# Designing an antibody against FlgN

The target is the FlgN protein from Rhabdochlamydia: MASQKNWNQLHEEIKINLQKEVYLMRELLANLHQEILDKEHSMQIMQQRQSLLERLNQARELRLVATQKLETLIDPSNKDLKLEQIMPLDDEQTTEVLSLNDQLGALTKKMNQQNIDNQSSLKQQRRLKPKSPRKKTAIATEEKNTSQ

The starting antibody Fv, numbered sequentially along each chain: VH: EVQLQQSGPELVQPGASVKISCKTSGYTFTDHYMHWVKQSHGKSLEWIGGINPGTGYTSYKQSFKDKATLTVDKSSSTAYMELNSLTSEDSAVYYCATSNFDYWGQGTLVTVSA VL: DILLTQSPAILSVSPGERVSFSCRASQSVGFFLHWFQQRINGSPRLLIEYADIRASGIPSRFSGSGSGTDFTLTINSVESEDIADYYCQQIESDPFTFGSGTKLEIK

Predicted complex (target, then binder):
């Protein structure tokens, strides 16, 4: 009774937090891409990223804790079970969870590549750093530094 | 659930302006870029521009820079696009879409009477 | 602006057939390429994001492949509900652009 209820709750926690992780990883990839497209608001883009990362880490932690509890229910002496070993017995739910996990892996790979590309792009832009004011909210431009 | 609800159809005269709304729910409005897309009858999709509600940054396709103005109202989680100096070439369905283009509004038909 | 060339303009197939849609970019877009389905009177529906990732709720018969300049959308067994226009889109650089579309018809 209690073990079966815990079993069902833990499987649902894994699925829900995988769904959150996939969603947040997509938003992180978009945020990293925006960093290249919008140089004027880089601090705000970084703040948005920090919020997304915090939420991603929270979802990941909840999923990993639920996973660890399921591993204990399956075999108290066995740790590091694979996802397919702890999956729900329902074929449809198993397919959904494995698909979410595959999506998360693919998104992680693309996010890592985008981080590399962003670092390269930012280095090139630092060499070409413009001095002109931007259109957004500048009331006074940095006049110049050659004054007398 | 993420939803983008656009304002209803517009029938307008040439030279007028129209302002289309896109009210959002089911996500944090300021965390997501909002895109606007034009589709003329029987034609492909054309990106107009986008706005980041959290940063205020806007970007426009060059051909729309003098045609469209994108704004947001953070308090109501609503994005707006204003189209000015309307001509028959502006008759189209206009969509709003989220940052990854994974959610779209239902579209707003704008008809500029000849 | 990055030009996306979709071919062919019209695909006509029988139910159950495998069909592939082509999208070619005028310059590299990396993996920043999306695929959309648009049924008559409908909004665009994201099918494939970032070249090869199926969007949420998209049937497994849809898949995407490619990177750089050459991209393919595949339906491995066409169903009658797949009658629609299909568009590719690049989001690598401003302005974001769409292909001209491929119309899928059932014989």
């Amino acid at each position: 009774m209690a073990s079966q209820k815990n079993w069902n709750q833990l499987h649902e926690e894994i699925k829900i937090n995988l769904q959150k992780e996939v969603y947040l990883m997509r938003e992180l990839l978009a945020n990293l891409h925006q960093e290249i497209l919008d140089k004027e608001h880089s601090m705000q883009i970084m703040q948005q990223r920090q919020s997304l990362l915090e939420r991603l880490n929270q979802a990941r932690e909840l999923r990993l804790v639920a996973t660890q509890k399921l591993e204990t229910l399956i075999d108290p002496s066995n740790k590091d079970l694979k996802l397919e070993q702890i999956m729900p017995l329902d074929d449809e739910q198993t397919t959904e969870v494995l698909s979410l996990n595959d999506q998360l892996g693919a998104l992680t790979k693309k996010m890592n590549q985008q981080n590399i590309d962003n670092q390269s792009s930012l280095k090139q832009q630092r060499r070409l750093k413009p001095k002109s004011p931007r259109k957004k909210t500048a009331i006074a431009t940095e006049e110049k530094n050659t004054s007398q | 659930e993420v939803q983008l609800q656009q304002s209803g159809p517009e029938l307008v005269q040439p030279g007028a302006s129209v302002k289309i709304s896109c009210k959002t729910s089911g996500y944090t409005f300021t965390d997501h870029y909002m895109h606007w897309v034009k589709q003329s009858h029987g034609k492909s999709l054309e990106w107009i521009g986008g706005i980041n509600p959290g940063t205020g940054y806007t970007s426009y396709k060059q051909s729309f820079k003098d045609k469209a103005t994108l704004t947001v109202d953070k308090s109501s989680s609503t994005a707006y696009m204003e189209l000015n100096s309307l001509t028959s070439e502006d008759s189209a369905v206009y969509y709003c879409a989220t940052s990854n283009f994974d959610y779209w509004g239902q579209g707003t038909l704008v008809t500029v009477s000849a | 602006d990055i030009l996306l060339t979709q071919s062919p303009a019209i695909l006509s197939v029988s139910p159950g057939e495998r069909v592939s849609f082509s999208c070619r970019a005028s310059q590299s877009v990396g993996f920043f390429l999306h695929w959309f389905q648009q049924r008559i009177n409908g909004s665009p529906r994201l099918l494939i994001e970032y070249a090869d990732i199926r969007a949420s709720g998209i049937p497994s018969r849809f898949s995407g492949s490619g990177s750089g300049t050459d991209f393919t959308l595949t339906i491995n067994s066409v169903e009658s509900e797949d009658i629609a226009d299909y568009y590719c889109q690049q989001i690598e650089s401003d302005p974001f652009t769409f292909g001209s579309g491929t119309k899928l018809e059932i014989k």

All structures and binding outcomes here come from computation, not experiment.

## The heavy-chain loops and their surroundings

Trial 1 combines VH Tyr27→Asn in CDR-H1 with VH Tyr57→Asn in CDR-H2. Predicted binding is stronger than at the start, and this becomes the running best. VH Tyr27 only grazes the target's Tyr23, whereas asparagine rests against it and forms a hydrogen bond. VH Tyr57 lies against Asp38 and His41 in a target loop; asparagine keeps the His41 contact and hydrogen-bonds to Asp38. Small amides seem to suit these polar partners, though neither mutation is tested alone. (Throughout, residues not marked VH or VL are the target's.)

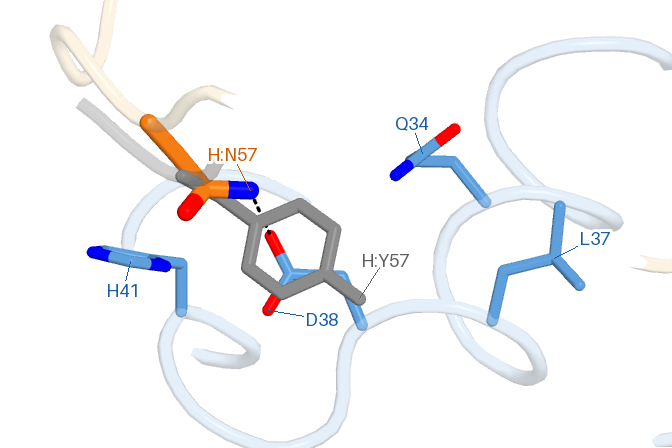
VH Tyr57→Asn near target Gln34, Leu37, Asp38 and His41, with the old side chain gray, the new one orange and target residues blue. These views use one predicted model apiece and draw its polar contacts as dashes; a bond that most other predictions lack is treated as absent in the text.

Trial 2 makes VH Asn57→Tyr and, in CDR-L2, VL Ala55→Leu. The pair is predicted to be neutral and is not kept. The restored tyrosine trades the Asp38 hydrogen bond for packing, while VL position 55 stays at the fringe of Arg26 and Gln103. This hints that VH Asn27 matters more to the earlier gain, although the leucine clouds the comparison.

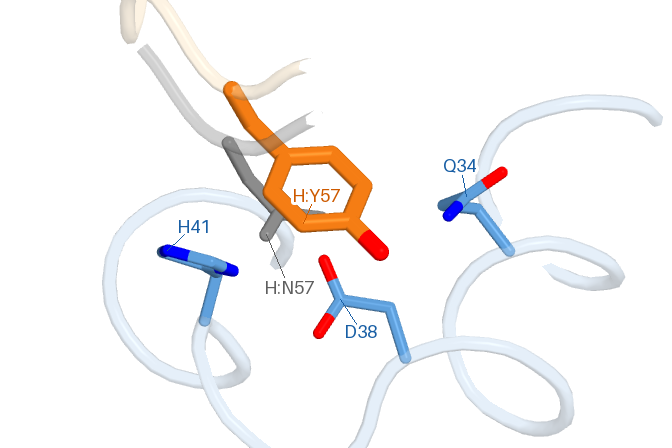
VH Asn57→Tyr beside target Gln34, Asp38 and His41.

## Around CDR-L2

Trial 3 tests VL Tyr50→Gln alone, and the design ranks far lower than the running best. This CDR-L2 tyrosine lies against Leu29, Leu107 and Lys110, with a backbone hydrogen bond to the lysine. With glutamine, no reliable complex is predicted. A flexible amide probably cannot replace a broad ring covering leucines and the hydrocarbon stem of a lysine.

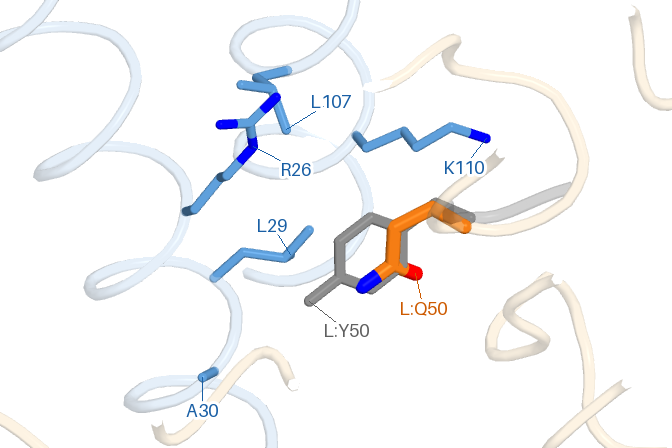
VL Tyr50→Gln among target Arg26, Leu29, Ala30, Leu107 and Lys110.

Trial 4 pairs VH Asp31→Arg in CDR-H1 with VL Tyr50→Ile. Predicted affinity falls sharply, and both are dropped. VH Asp31 makes a salt bridge with Arg55, hydrogen-bonds to Tyr23 and touches Leu52; arginine would set like charges together. Isoleucine is hydrophobic but lacks the tyrosine's flat reach. Either could be responsible, and the placement of the antibody is too uncertain to show new contacts.

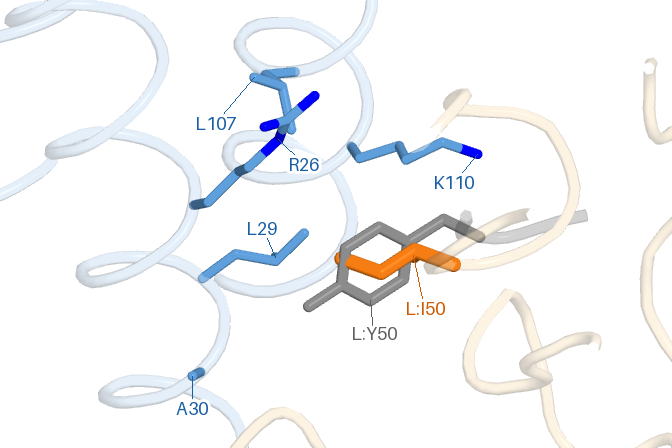
VL Tyr50→Ile with target Arg26, Leu29, Ala30, Leu107 and Lys110.

Trial 5 brings VL Arg54→Lys in CDR-L2 and VL Ile91→Thr in CDR-L3. Predicted affinity rises, and both join the running best. VL position 54 remains marginal near Gln103, and threonine retains the isoleucine's backbone hydrogen bond to His33. The antibody settles differently, however: VH Tyr33 gains a hydrogen bond to Gln34, VH Asn57 gains one to Gln44, and VH Asp102 meets Arg26. The benefit may come from this repositioning, since the mutated residues' own contacts explain little.

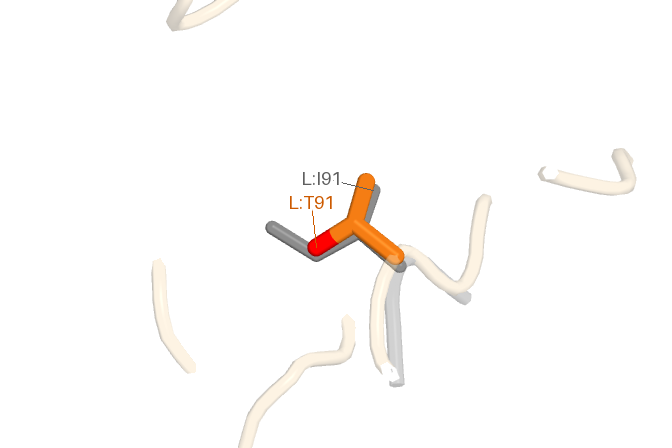
VL Ile91→Thr, with no target residue near enough to be drawn.

In trial 6, VH Ser59→Thr in CDR-H2 accompanies VL Lys54→Arg. The design ranks level with the running best, which stands. Neither side chain at VH position 59 holds a consistent contact, and either basic residue at VL position 54 only brushes Gln103. The bond from VH Asn57 to Gln44 disappears at no evident cost. The harmless return to arginine points tentatively to VL Thr91 as the useful part of trial 5.

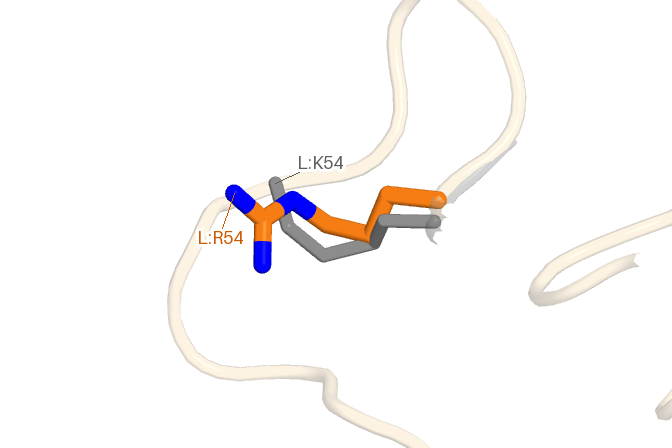
VL Lys54→Arg, with no target residue within drawing range.

## The light chain along the target's helices

Trial 7 makes a single mutation in CDR-L1, VL Phe32→Asn. It is predicted to be beneficial and is carried forward. Phenylalanine simply leans on His33 and Gln114, while asparagine hydrogen-bonds to both, so an amide appears the better match for these polar side chains. The binding orientation also adjusts, bringing VH Tyr33 and VH Trp47 against Leu37 and letting VH Asn52 hydrogen-bond to Gln34 in place of VH Tyr33.

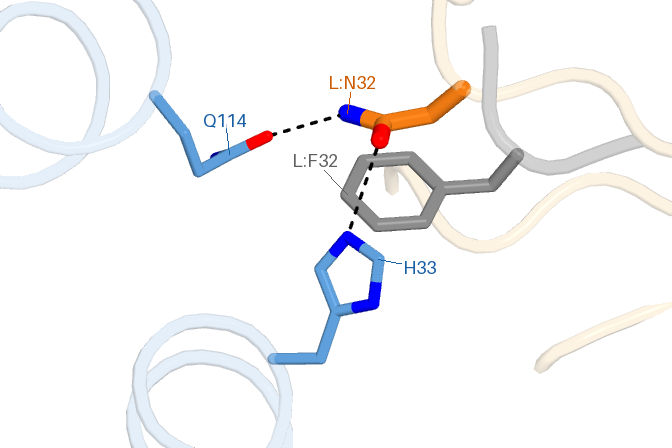
VL Phe32→Asn next to target His33 and Gln114.

Trial 8 combines VL Ile53→Trp in CDR-L2 with VL Asp94→Met in CDR-L3. Predicted binding is much weaker, so neither stays. VL Ile53 nestles against Ala106, Leu107 and Lys110, and VL Asp94 touches Leu37. The mutant yields no trustworthy arrangement of the complex. Tryptophan may be too bulky for the isoleucine's site, but the methionine could also contribute.

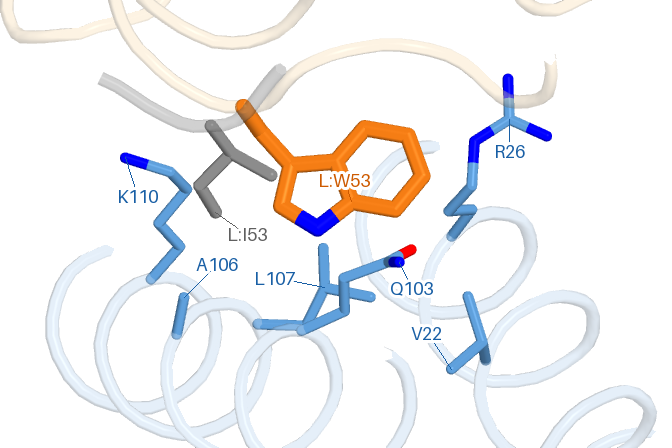
VL Ile53→Trp amid target Val22, Arg26, Gln103, Ala106, Leu107 and Lys110.

Trial 9 introduces VH His32→Tyr in CDR-H1 and VL Ile53→Ser. Together they are predicted to be strongly deleterious and are discarded. VH position 32 exchanges its hydrogen bond to Tyr23 for contact with Glu27. Serine hydrogen-bonds to Lys110 but gives up the isoleucine's nonpolar packing, and several CDR-H2 contacts also lapse. A new hydrogen bond need not repay lost hydrophobic burial, though the mutations' effects cannot be separated.

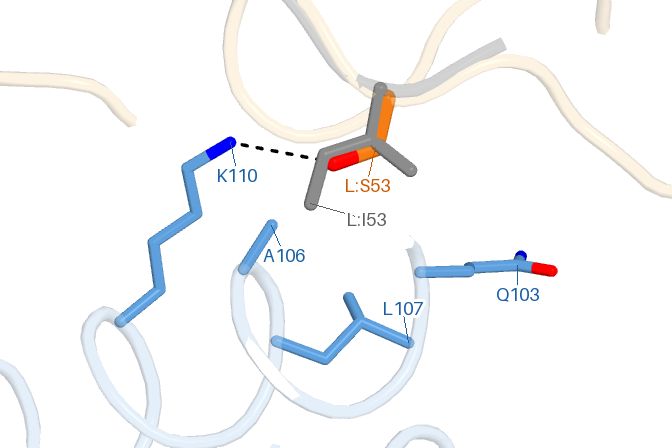
VL Ile53→Ser facing target Gln103, Ala106, Leu107 and Lys110.

## CDR-H2 and the light-chain rim

Trial 10 makes VH Asn52→Arg in CDR-H2 and VL Phe96→Gly in CDR-L3. The design ranks far below the running best. VH Asn52 bridges Gln34 and Gln48 with hydrogen bonds; arginine keeps only Gln48. Glycine removes the ring that covers His33 and Leu37. As the antibody moves, VH Tyr33 and VH Trp47 also leave Leu37, so the cluster around that leucine seems to unravel.

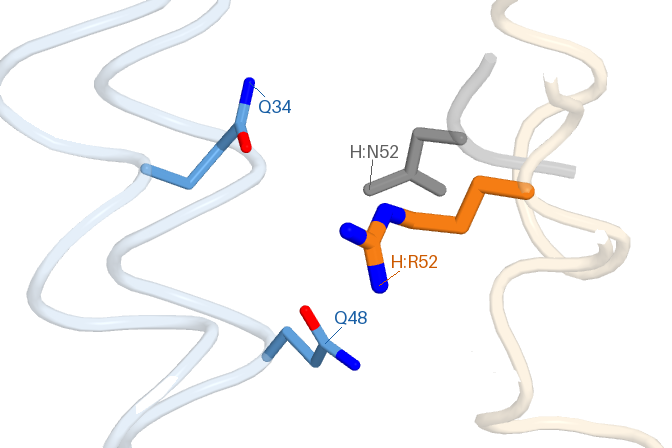
VH Asn52→Arg near target Gln34 and Gln48.

Trial 11 tries VH Asn52→Glu with VL Lys54→His. Again predicted affinity falls steeply, and the running best is unchanged. Glutamate loses the hydrogen bonds and scarcely reaches Gln48, while histidine remains as peripheral as lysine. The complex rearranges, parting VH Tyr33 from Gln34 and Leu37. The glutamate is the likelier cause, though it is not isolated.

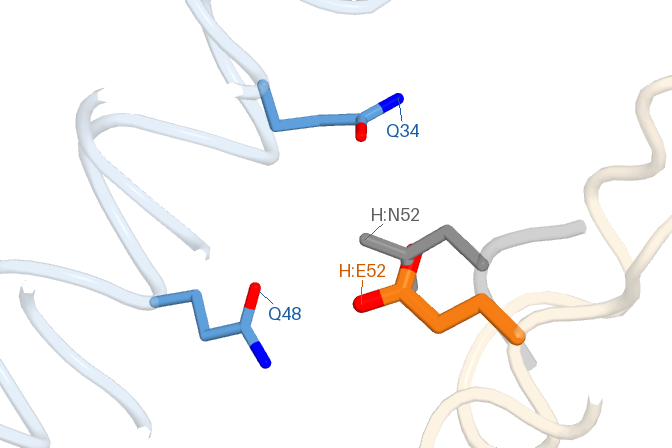
VH Asn52→Glu with target Gln34 and Gln48.

Trial 12 pairs VL Asn32→Glu with VL Phe96→Tyr. The combination is predicted to be very harmful and is set aside. Glutamate still hydrogen-bonds to His33 but loses Gln114; unlike an amide, a carboxylate can only accept hydrogen bonds. Tyrosine keeps Leu37 but loses His33, and nearby VL Phe31 leaves Gln114. Even these similar-looking side chains appear, together, to loosen the light chain's fit.

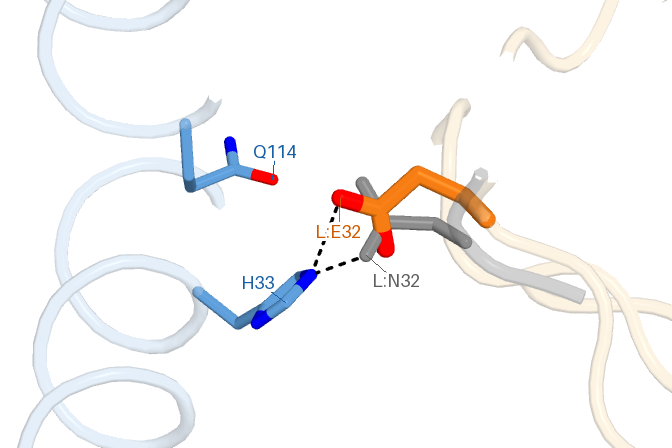
VL Asn32→Glu beside target His33 and Gln114.

Trial 13 tests VH Asn52→Met alone. It is predicted to be harmless but brings no gain, so asparagine stays. Methionine forms no hydrogen bonds with the glutamines and instead lies against Gln34. Those bonds are apparently replaceable by suitable packing.

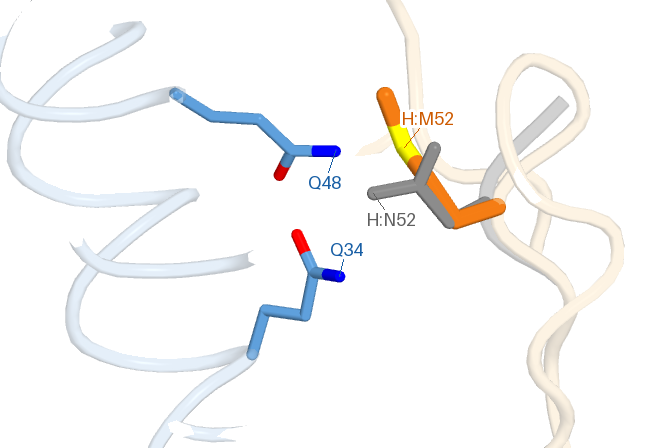
VH Asn52→Met near target Gln34 and Gln48.

Trial 14 tests VH Asn52→Leu, also alone. Predicted binding is far weaker, and the mutation is rejected. Leucine makes only glancing contact with Gln34 and Gln48, and hydrogen bonds from VH His32, VH Asn57 and VH Asn100 vanish. Its branched shape may fit where flexible methionine does only with difficulty. Across this position, the tolerated residues engage Gln34, whereas arginine, glutamate and leucine do not hold it.

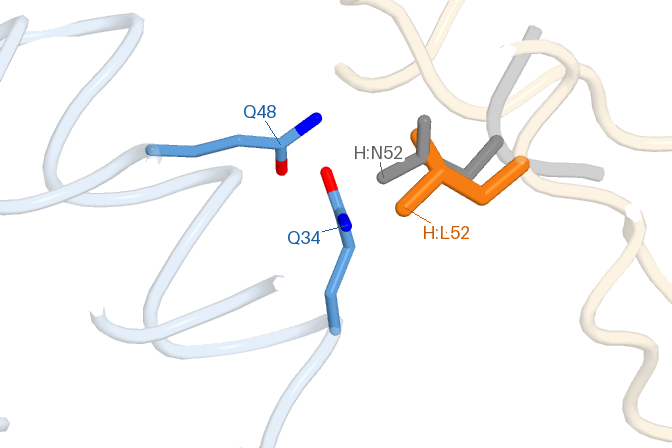
VH Asn52→Leu alongside target Gln34 and Gln48.

Trial 15 makes VL Phe31→Leu in CDR-L1. The design ranks lower, and phenylalanine is retained. The ring spans Lys110, Gln113 and Gln114 along a helix, but leucine reaches only Lys110. The smaller surface probably accounts for the loss.

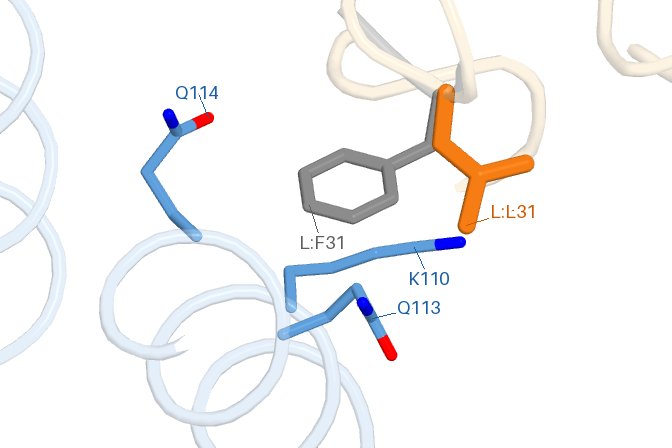
VL Phe31→Leu against target Lys110, Gln113 and Gln114.

## The interface as a whole

The overall best is the design from trial 7, carrying VH Tyr27→Asn, VH Tyr57→Asn, VL Phe32→Asn, VL Arg54→Lys and VL Ile91→Thr. It ranks far higher than the start, and its interface is predicted with confidence.

Its sequence is: VH: EVQLQQSGPELVQPGASVKISCKTSGNTFTDHYMHWVKQSHGKSLEWIGGINPGTGNTSYKQSFKDKATLTVDKSSSTAYMELNSLTSEDSAVYYCATSNFDYWGQGTLVTVSA VL: DILLTQSPAILSVSPGERVSFSCRASQSVGFNLHWFQQRINGSPRLLIEYADIKASGIPSRFSGSGSGTDFTLTINSVESEDIADYYCQQTESDPFTFGSGTKLEIK

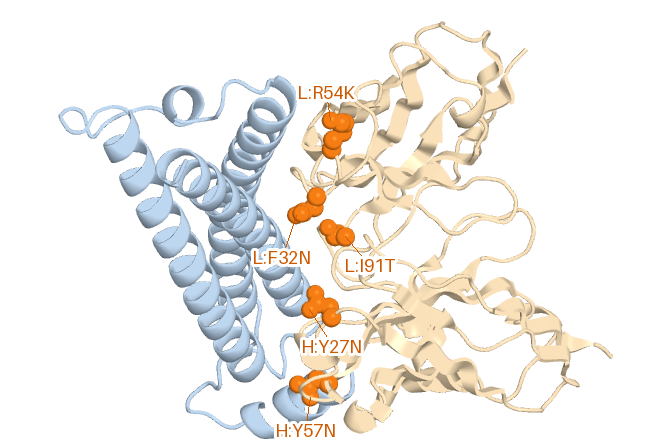
The whole final complex, with the target pale blue, the antibody pale orange and side chains that differ from the start as orange spheres.

The predictions favor broad aromatic side chains at VL Tyr50, over Leu29, Leu107 and Lys110, and at VL Phe31, along Lys110 to Gln114. With less certainty, since these were changed only in pairs, they favor a compact hydrophobe at VL Ile53 and the ring of VL Phe96, which surrounds Leu37 together with VH Tyr33 and VH Trp47.

At polar sites they favor a good fit: asparagine at VL position 32, between His33 and Gln114, and asparagine or methionine at VH position 52, against Gln34. The modelled interface also answers the target's positive charges with acids, pairing VH Asp31 with Arg55, VH Asp102 and VL Glu49 with Arg26, and VL Asp52 with Lys110.

The predictions argue against replacing the rings at VL positions 31 and 50 with smaller side chains, and against leucine at VH position 52. Paired trials also caution against charge at VH position 52 or VL position 32, reversing the charge of VH Asp31, and much larger or smaller residues at VL position 53. Peripheral sites such as VL positions 54 and 55 appear to offer little.